# Side-chain swaps in a nanobody against an actinomycete HMA domain

The starting design was a nanobody (VHH) set against a helix and the neighbouring strand of an HMA domain-containing protein from Actinomycetes.

Target: MSSTVTYTVSGMSCGHCEKAINGEVSGLPGVTAVASDAKAGTVTVTAESPLSDEQIAAAVDEAGYELVGRAA

Starting nanobody: QVQLVESGGGLVQAGGSLRLSCAASGFTSDDLVYHWYRQAPGKEREWVAAILSWKGTTHYADSVKGRFTISRDNAKNTVYLQMNSLKPEDTAVYYCNVNDVSYSYPTYNYWGQGTQVTVSS

Modelled complex:
């Protein structure tokens, strides 16, 4: 089962942060696509199965940023 | 033109070992996340392991922790899956998957054709 979820991330300000977040989140189990948008402060994650918010938060933290929560 | 070629599959007795390889070509950067997946007949595809090429950070499914090791050859875009203490339950087609994370927008996802691993008891 595939899922796509968008998250809000604080501290994003440039393309460098997008790449760092994409990298760490792409290493999570089953992730097939990641789209980060520093202007919007969002990260959209597509995975073959749902990931927990804690898994996403840990990957975002490893990249140097902070997960705020799910967007809308 | 991106290509992923898996090799190293075969028939092995339970308790044995195999080393799978995934050779990647056509990528223009080293910002790659490699995954191994496997799919047994009649089952959904299962994620096995991941490695972040620039950091070397590894992740494993609980079912393979302590038995399988994912690694990367620093000199080339080749990733290995060392499978030890193999069980009949490990029988599957093993797929290499690469996420190219060099872009700011959706990462691109690429799949290999798979290599068969059969573990007999």
């Amino acid at each position: 089962m595939s899922s796509t979820v968008t998250y809000t991330v604080s501290g994003m300000s440039c393309g460098h942060c997008e790449k760092a977040i994409n990298g760490e989140v792409s290493g999570l189990p089953g992730v097939t696509a990641v789209a980060s948008d520093a202007k919007a402060g969002t990260v959209t994650v597509t995975a073959e199965s749902p990931l927990s918010d804690e898994q996403i938060a840990a990957a975002v933290d490893e990249a140097g940023y902070e997960l705020v929560g799910r967007a809308a | 033109q991106v290509q992923l070629v898996e090799s190293g599959g075969g028939l092995v007795q339970a308790g044995g070992s195999l080393r799978l390889s995934c050779a990647a070509s056509g990528f223009t950067s080293d910002d790659l996340v490699y995954h191994w997946y496997r799919q047994a007949p009649g089952k959904e595809r299962e994620w096995v392991a991941a490695i972040l090429s620039w950091k070397g950070t590894t992740h494993y499914a609980d079912s393979v922790k302590g038995r399988f090791t994912i690694s990367r050859d620093n000199a080339k875009n080749t990733v290995y899956l060392q499978m030890n203490s193999l069980k009949p339950e490990d029988t599957a087609v093993y797929y290499c998957n690469v996420n190219d994370v060099s872009y700011s927008y959706p990462t691109y996802n690429y799949w290999g054709q798979g290599t068969q691993v059969t573990v007999s008891s």

All structures were computed, and every statement about binding came from a prediction rather than a measurement. Numbering is sequential along each chain, without an antibody scheme.

CDR1 and CDR2 covered the helix, where binder D31 formed a salt bridge with target K19, binder H35 hydrogen-bonded to the backbone of target S26, and binder K55 paired with target E24 and E62. CDR3 reached the strand, with binder T107 bonded to the backbone of target V34. Framework residues Y37, R45 and W47 met the target's loops at G30, E48 and P29, respectively.

Each round was built on the best design so far, the incumbent, and compared with it.

## Round 1: N99R + T107I

Predicted affinity fell sharply with N99R + T107I. Binder N99 had rested on target S26, and binder T107 on target N22 and V34. The variant could not be placed reliably, so there were no new contacts to inspect. A crowded arginine or the missing threonine hydroxyl could have been responsible.

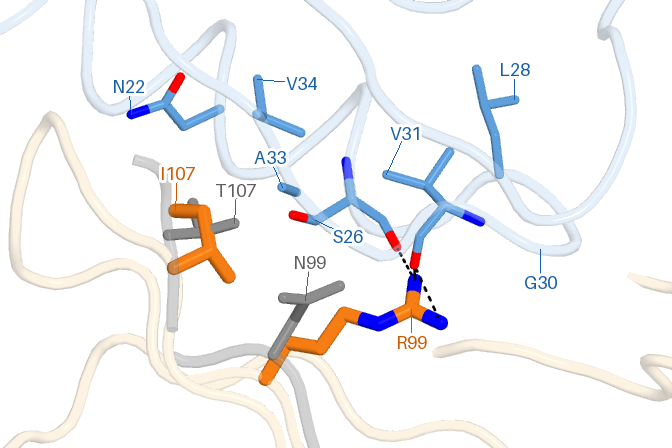
N99R + T107I near target N22, S26 and V34, with old side chains gray, new ones orange and target residues blue. In every panel, a dashed line is a polar contact in that particular model; only those that persist from model to model count as bonds in the text.

## Round 2: D31T

D31T left predicted affinity about the same. Threonine still lay against target K19, with a hydrogen bond replacing the salt bridge, which suggested that the negative charge was dispensable. The starting design remained the incumbent.

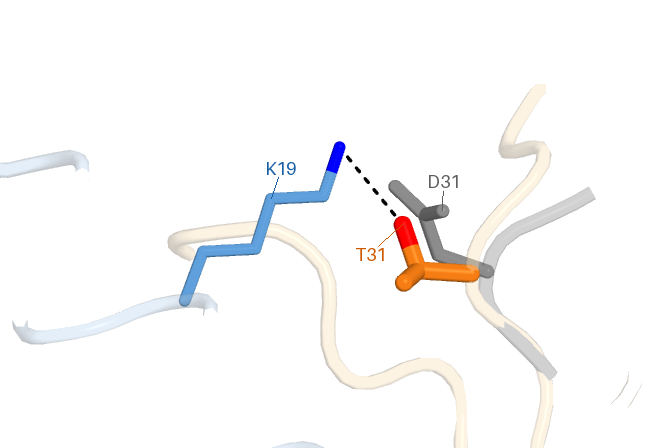
D31T beside target K19.

## Round 3: N99I

With N99I, predicted affinity rose, and the variant became the incumbent. Asparagine had touched only target S26, whereas isoleucine also reached V31 and T32. A branched hydrocarbon probably filled this space between helix and strand better than a polar amide. Binder Y37, W47 and H59 gained packing against target E48, G30 and G27, respectively, although binder N109 left target T32.

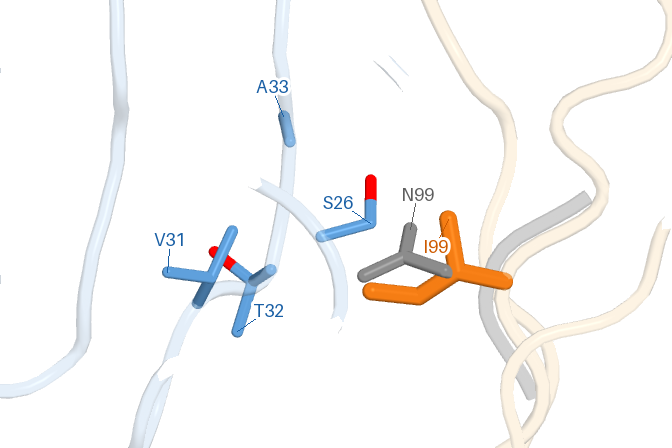
N99I among target S26, V31, T32 and A33.

## Round 4: D31L + H35M

By the model, D31L + H35M made the nanobody much less likely to bind. No dependable binding arrangement emerged. Leucine could not keep the salt bridge to target K19, nor methionine the histidine's hydrogen bond to the backbone of target S26. Since position 31 had tolerated losing its charge, H35M was the stronger suspect, though it was not tested alone.

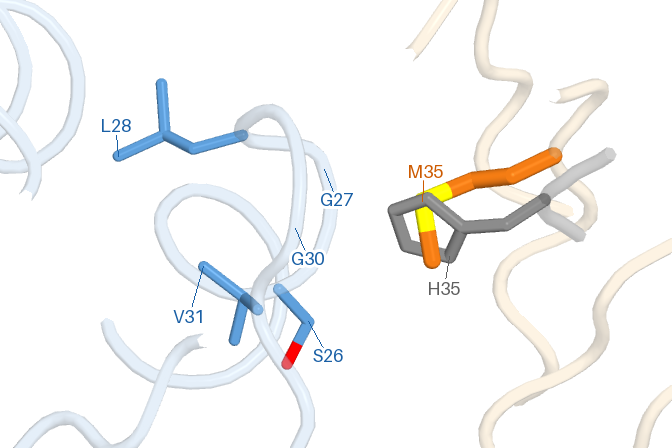
H35M near target S26, G27 and V31.

## Round 5: D31N + S102T

The predicted effect of D31N + S102T was neutral, and neither swap was kept. Binder N31 stayed against target K19 without the salt bridge, while T102, like the serine before it, only grazed that lysine. A new hydrogen bond from binder S104 to the backbone of target G15 brought no evident benefit.

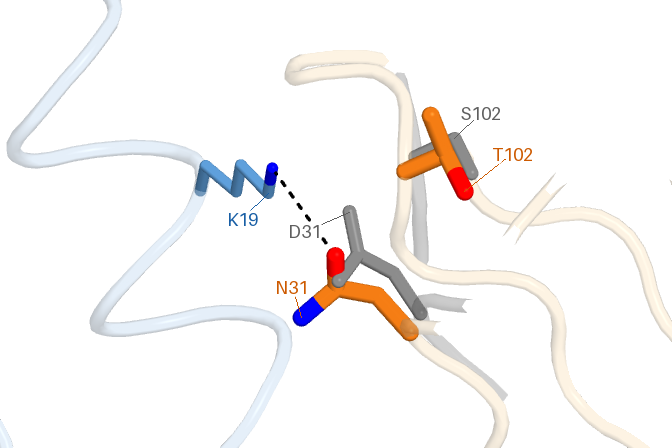
D31N + S102T around target K19.

## Round 6: D31N + K55N

Predicted affinity was lower for D31N + K55N. Binder K55 had formed salt bridges with target E24 and E62, but the shorter, neutral asparagine found no lasting partner. Binder N31 only brushed target K19, and binder H35 and L52 lost packing on the helix. D31N had been tolerated in round 5, so the missing positive charge was the likelier cause.

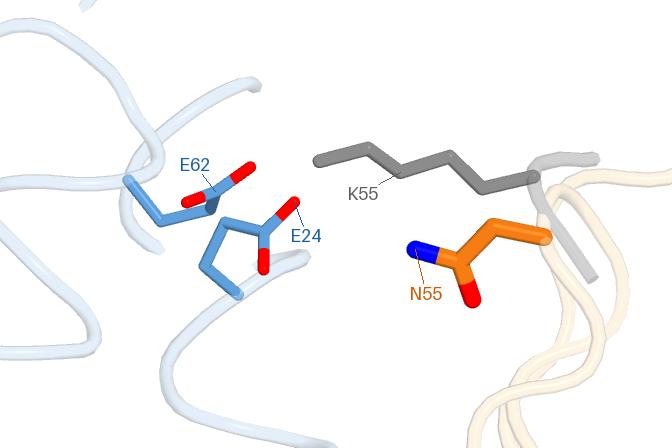
K55N with target E24 and E62.

## Round 7: Y105H + Y108K

Y105H + Y108K was expected to help, and both swaps were carried forward. Binder Y105 had leaned on target A35. Histidine instead hydrogen-bonded to target E18 and the S36 backbone and lay against D37, while binder S104 gained a backbone pairing with target S36. A smaller, polar ring plausibly suited this patch. Position 108 had no persistent contact before or after, but an indirect contribution from lysine could not be excluded.

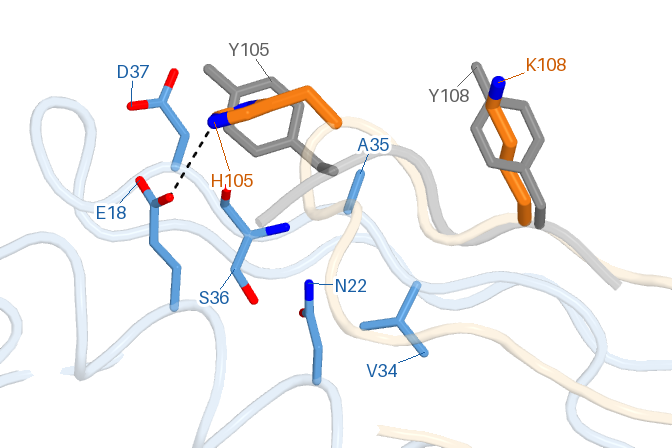
Y105H + Y108K with target E18, A35, S36 and D37.

## Round 8: S104L + T107W

S104L + T107W had a strongly negative predicted effect. Leucine touched target E18 but lacked serine's hydrogen bonds to E18 and S36. Tryptophan lay over target A33 and V34 without threonine's bonds to the V34 backbone, and binder H105 lost its bonds to target E18 and S36. The added bulk probably disturbed the fit of CDR3 along the strand.

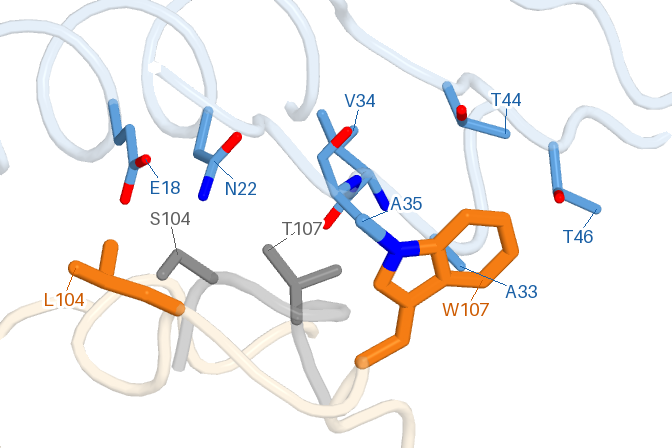
S104L + T107W near target E18, N22, A33 and V34.

## Round 9: W54Y + T107Y

Predicted affinity was far lower after W54Y + T107Y. Binder W54 had covered target G23, where the lack of a side chain lets a ring approach the helix, whereas Y54 only skimmed target E24. Binder Y107 spread across target A33, V34 and A35 but made no hydrogen bond to V34. Either loss could have mattered.

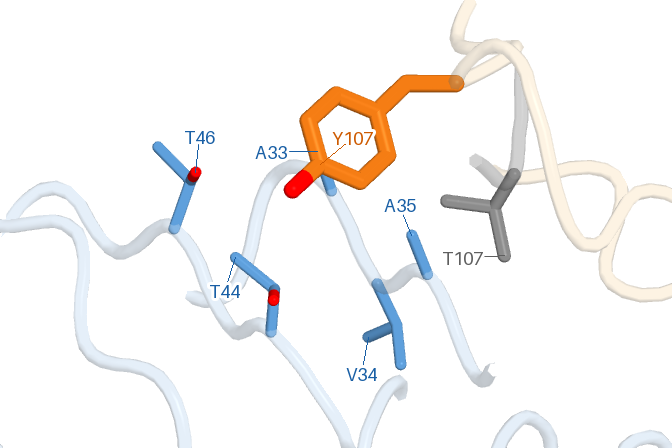
T107Y near target A33, V34 and A35, with the old binder superimposed on the new pose.

## Round 10: D31P

Predicted affinity held steady with D31P, and the incumbent stayed. Proline gave up both the salt bridge and the packing with target K19, while binder Y103 gained a backbone hydrogen bond to target N22. The K19 contact again appeared to contribute little, as is common for solvent-exposed charge pairs.

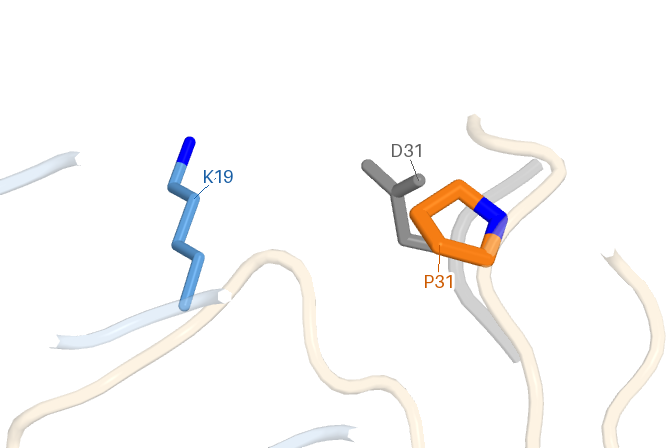
D31P and target K19.

## Round 11: P106S + N109T

P106S + N109T raised predicted affinity and gave a new incumbent. Binder N109 had simply touched target T32, whereas threonine hydrogen-bonded to its backbone. Serine largely gave up proline's packing on target A35, but may have let the loop settle differently. Binder Y37 and E44 gained bonds to the backbones of target V31 and M1, and the backbone of binder H105 bonded to target E18. The credit could not be divided between the swaps.

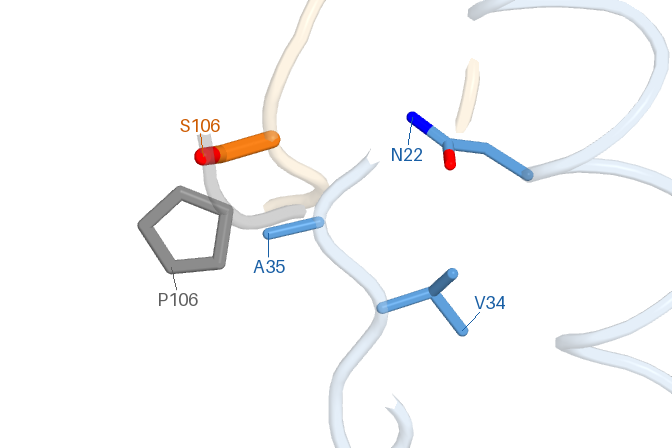
P106S beside target N22, V34 and A35.

## Round 12: I99L + T107Q

I99L + T107Q was expected to hurt badly. Leucine kept target T32 but lost isoleucine's contacts with S26 and V31, hinting that shape mattered as well as hydrophobicity. Glutamine still hydrogen-bonded to target V34, but the backbone-to-backbone pairing and the packing on target N22 were gone.

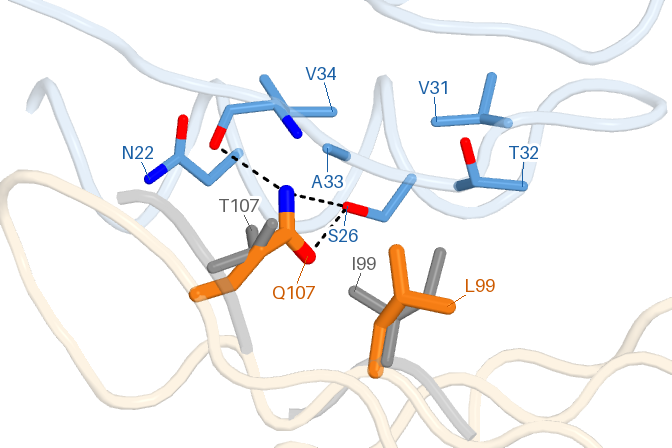
I99L + T107Q among target N22, S26, V31, T32 and V34.

## Round 13: S106N + T107N

With S106N + T107N, predicted affinity fell steeply. Binder position 106 went from glancing contacts to none that lasted. Like glutamine, N107 kept a side-chain bond to target V34 while losing the main-chain pairing and the contact with target N22. Being polar was apparently not enough to replace threonine.

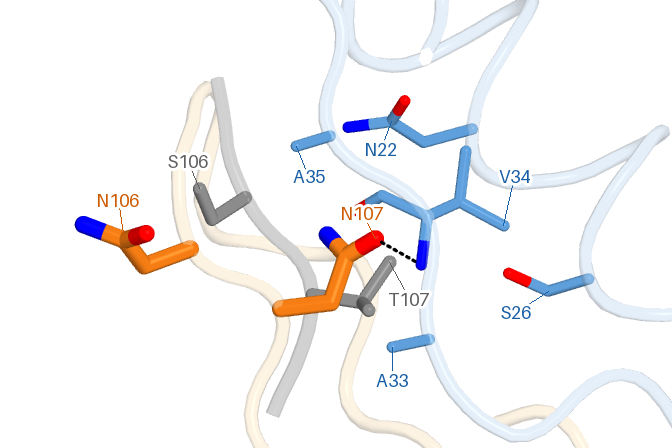
S106N + T107N near target N22, V34 and A35.

## Round 14: H35L + H105N

The H35L + H105N variant was far less likely to bind, by the model. Binder N105 preserved the backbone bonds to target E18, N22 and S36 and added a side-chain bond to S36. Leucine, however, lost the bond to the backbone of target S26, and binder Y37 let go of target V31 and E48. That pointed toward H35L without isolating it.

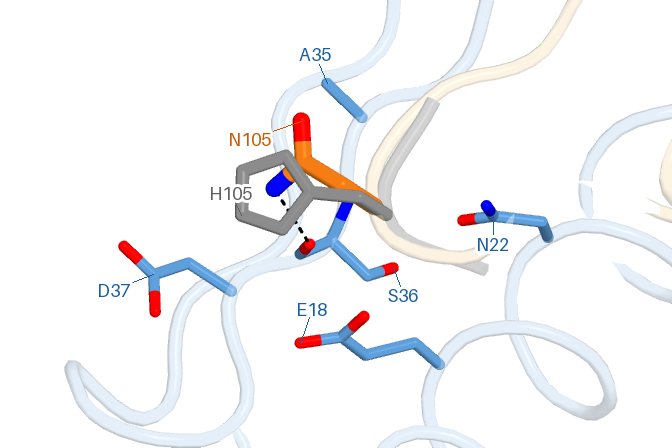
H105N with target E18, N22 and S36.

## Round 15: S104N

S104N made no real difference to predicted affinity and was not kept. Serine had rested on target G15, while asparagine only brushed G15, E18 and K19. In this incumbent, the side chain seemed to carry little of the interface.

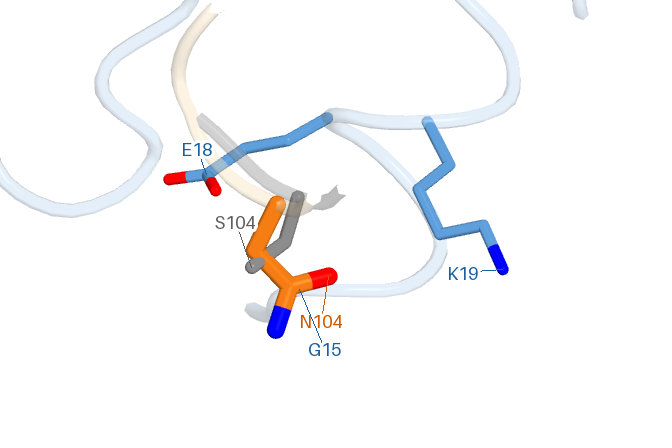
S104N near target G15, E18 and K19.

## Round 16: I99V + T107I

Predicted affinity was much lower with I99V + T107I. The shorter valine reached target S26 but no longer V31 or T32. Binder I107 kept the main-chain pairing with target V34 but had no hydroxyl for the side-chain bond. Binder Y37 and T109 also lost their bonds to target V31 and T32. Poorer filling, the missing hydroxyl or both could explain the result.

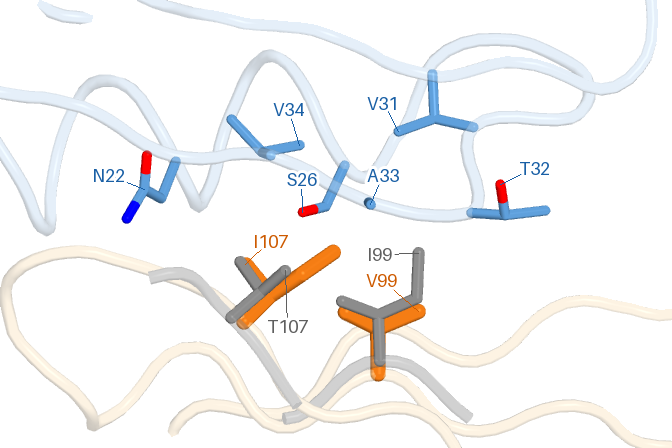
I99V + T107I among target S26, V31, T32 and V34.

## Round 17: W54Q + T107H

For W54Q + T107H, the predicted effect was heavily negative. Glutamine offered no stable replacement for tryptophan's contact with target G23. Histidine sat on target A33 and V34 without threonine's hydrogen bonds, much as the other rings had. New helix contacts from binder L52, H59 and V101 evidently did not compensate.

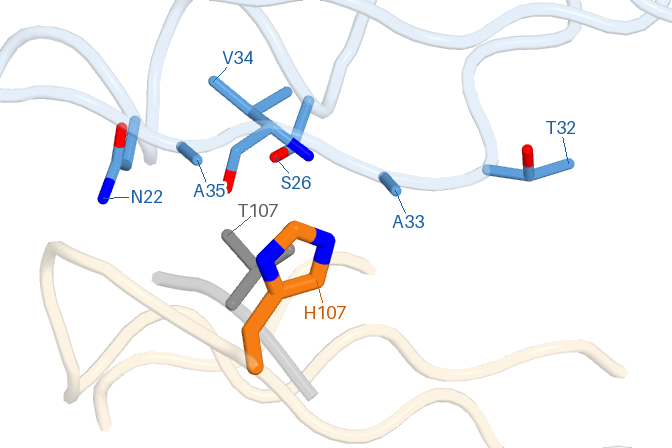
T107H beside target N22, A33 and V34.

## Round 18: T107L + T109L

T107L + T109L brought a large fall in predicted affinity. Binder L107 still touched target N22 and V34, and binder L109 touched target T32, but neither hydrogen-bonded to the strand. Hydrophobic contact seemed a poor substitute along a stretch of exposed polar backbone.

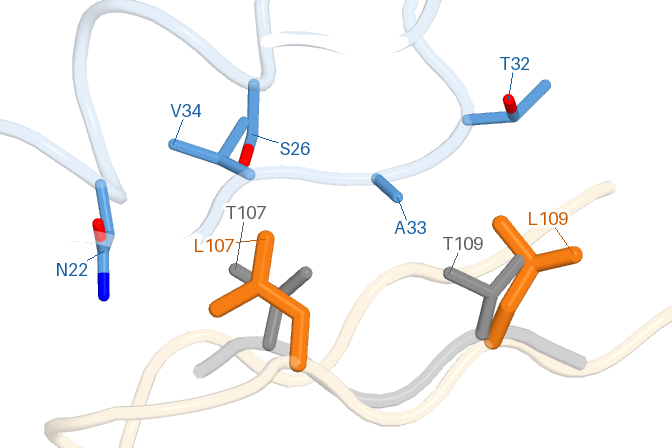
T107L + T109L along target N22, T32 and V34.

## Round 19: S104D

Predicted affinity was essentially unchanged by S104D, so the incumbent stood. Aspartate traded serine's packing on target G15 for faint contact with G15, E18 and K19. Its charge produced no salt bridge with that lysine, and it behaved much like asparagine.

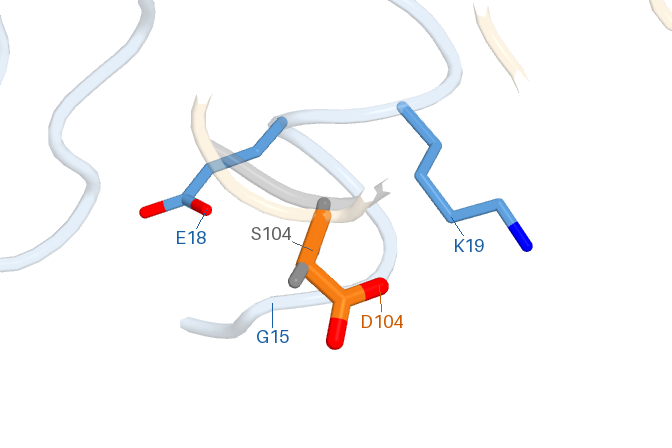
S104D near target G15, E18 and K19.

## The best design and what the target wants

The best design came from round 11 and carried N99I + Y105H + P106S + Y108K + N109T. Its predicted affinity was far higher than that of the starting nanobody, and its interface was modelled with confidence.

Final nanobody: QVQLVESGGGLVQAGGSLRLSCAASGFTSDDLVYHWYRQAPGKEREWVAAILSWKGTTHYADSVKGRFTISRDNAKNTVYLQMNSLKPEDTAVYYCNVIDVSYSHSTKTYWGQGTQVTVSS

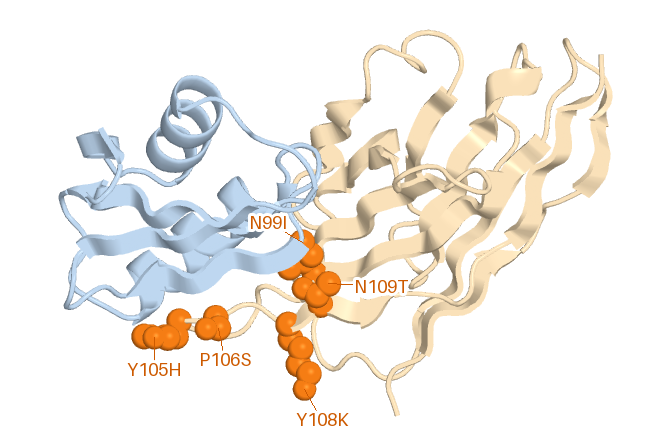
The final complex, with the target pale blue, the binder pale orange and side chains that differ from the start as orange spheres.

The predictions favored a CDR3 that hydrogen-bonded along the target's strand, with binder H105 at target S36, T107 at V34 and T109 at T32. Threonine seemed especially suited to 107, being compact enough for backbone pairing while supplying a hydroxyl. Every variant that replaced it fared far worse, although each carried another swap too. The clearest single gain was isoleucine at 99, lying between target S26, V31 and T32. H105 with K108, and S106 with T109, were supported only as pairs.

On the helix, the predictions favored keeping a hydrogen-bonding histidine at binder 35 for the target S26 backbone, a broad ring at binder 54 over target G23, and a positive charge at binder 55 for target E24 and E62, all inferred from paired swaps. Binder positions 31 and 104 tolerated several side chains without gain. The changes to avoid, by the model, were those that put bulk at 107, shortened or reshaped the isoleucine at 99, or traded hydrogen bonds to the target's backbone for hydrophobic contact alone.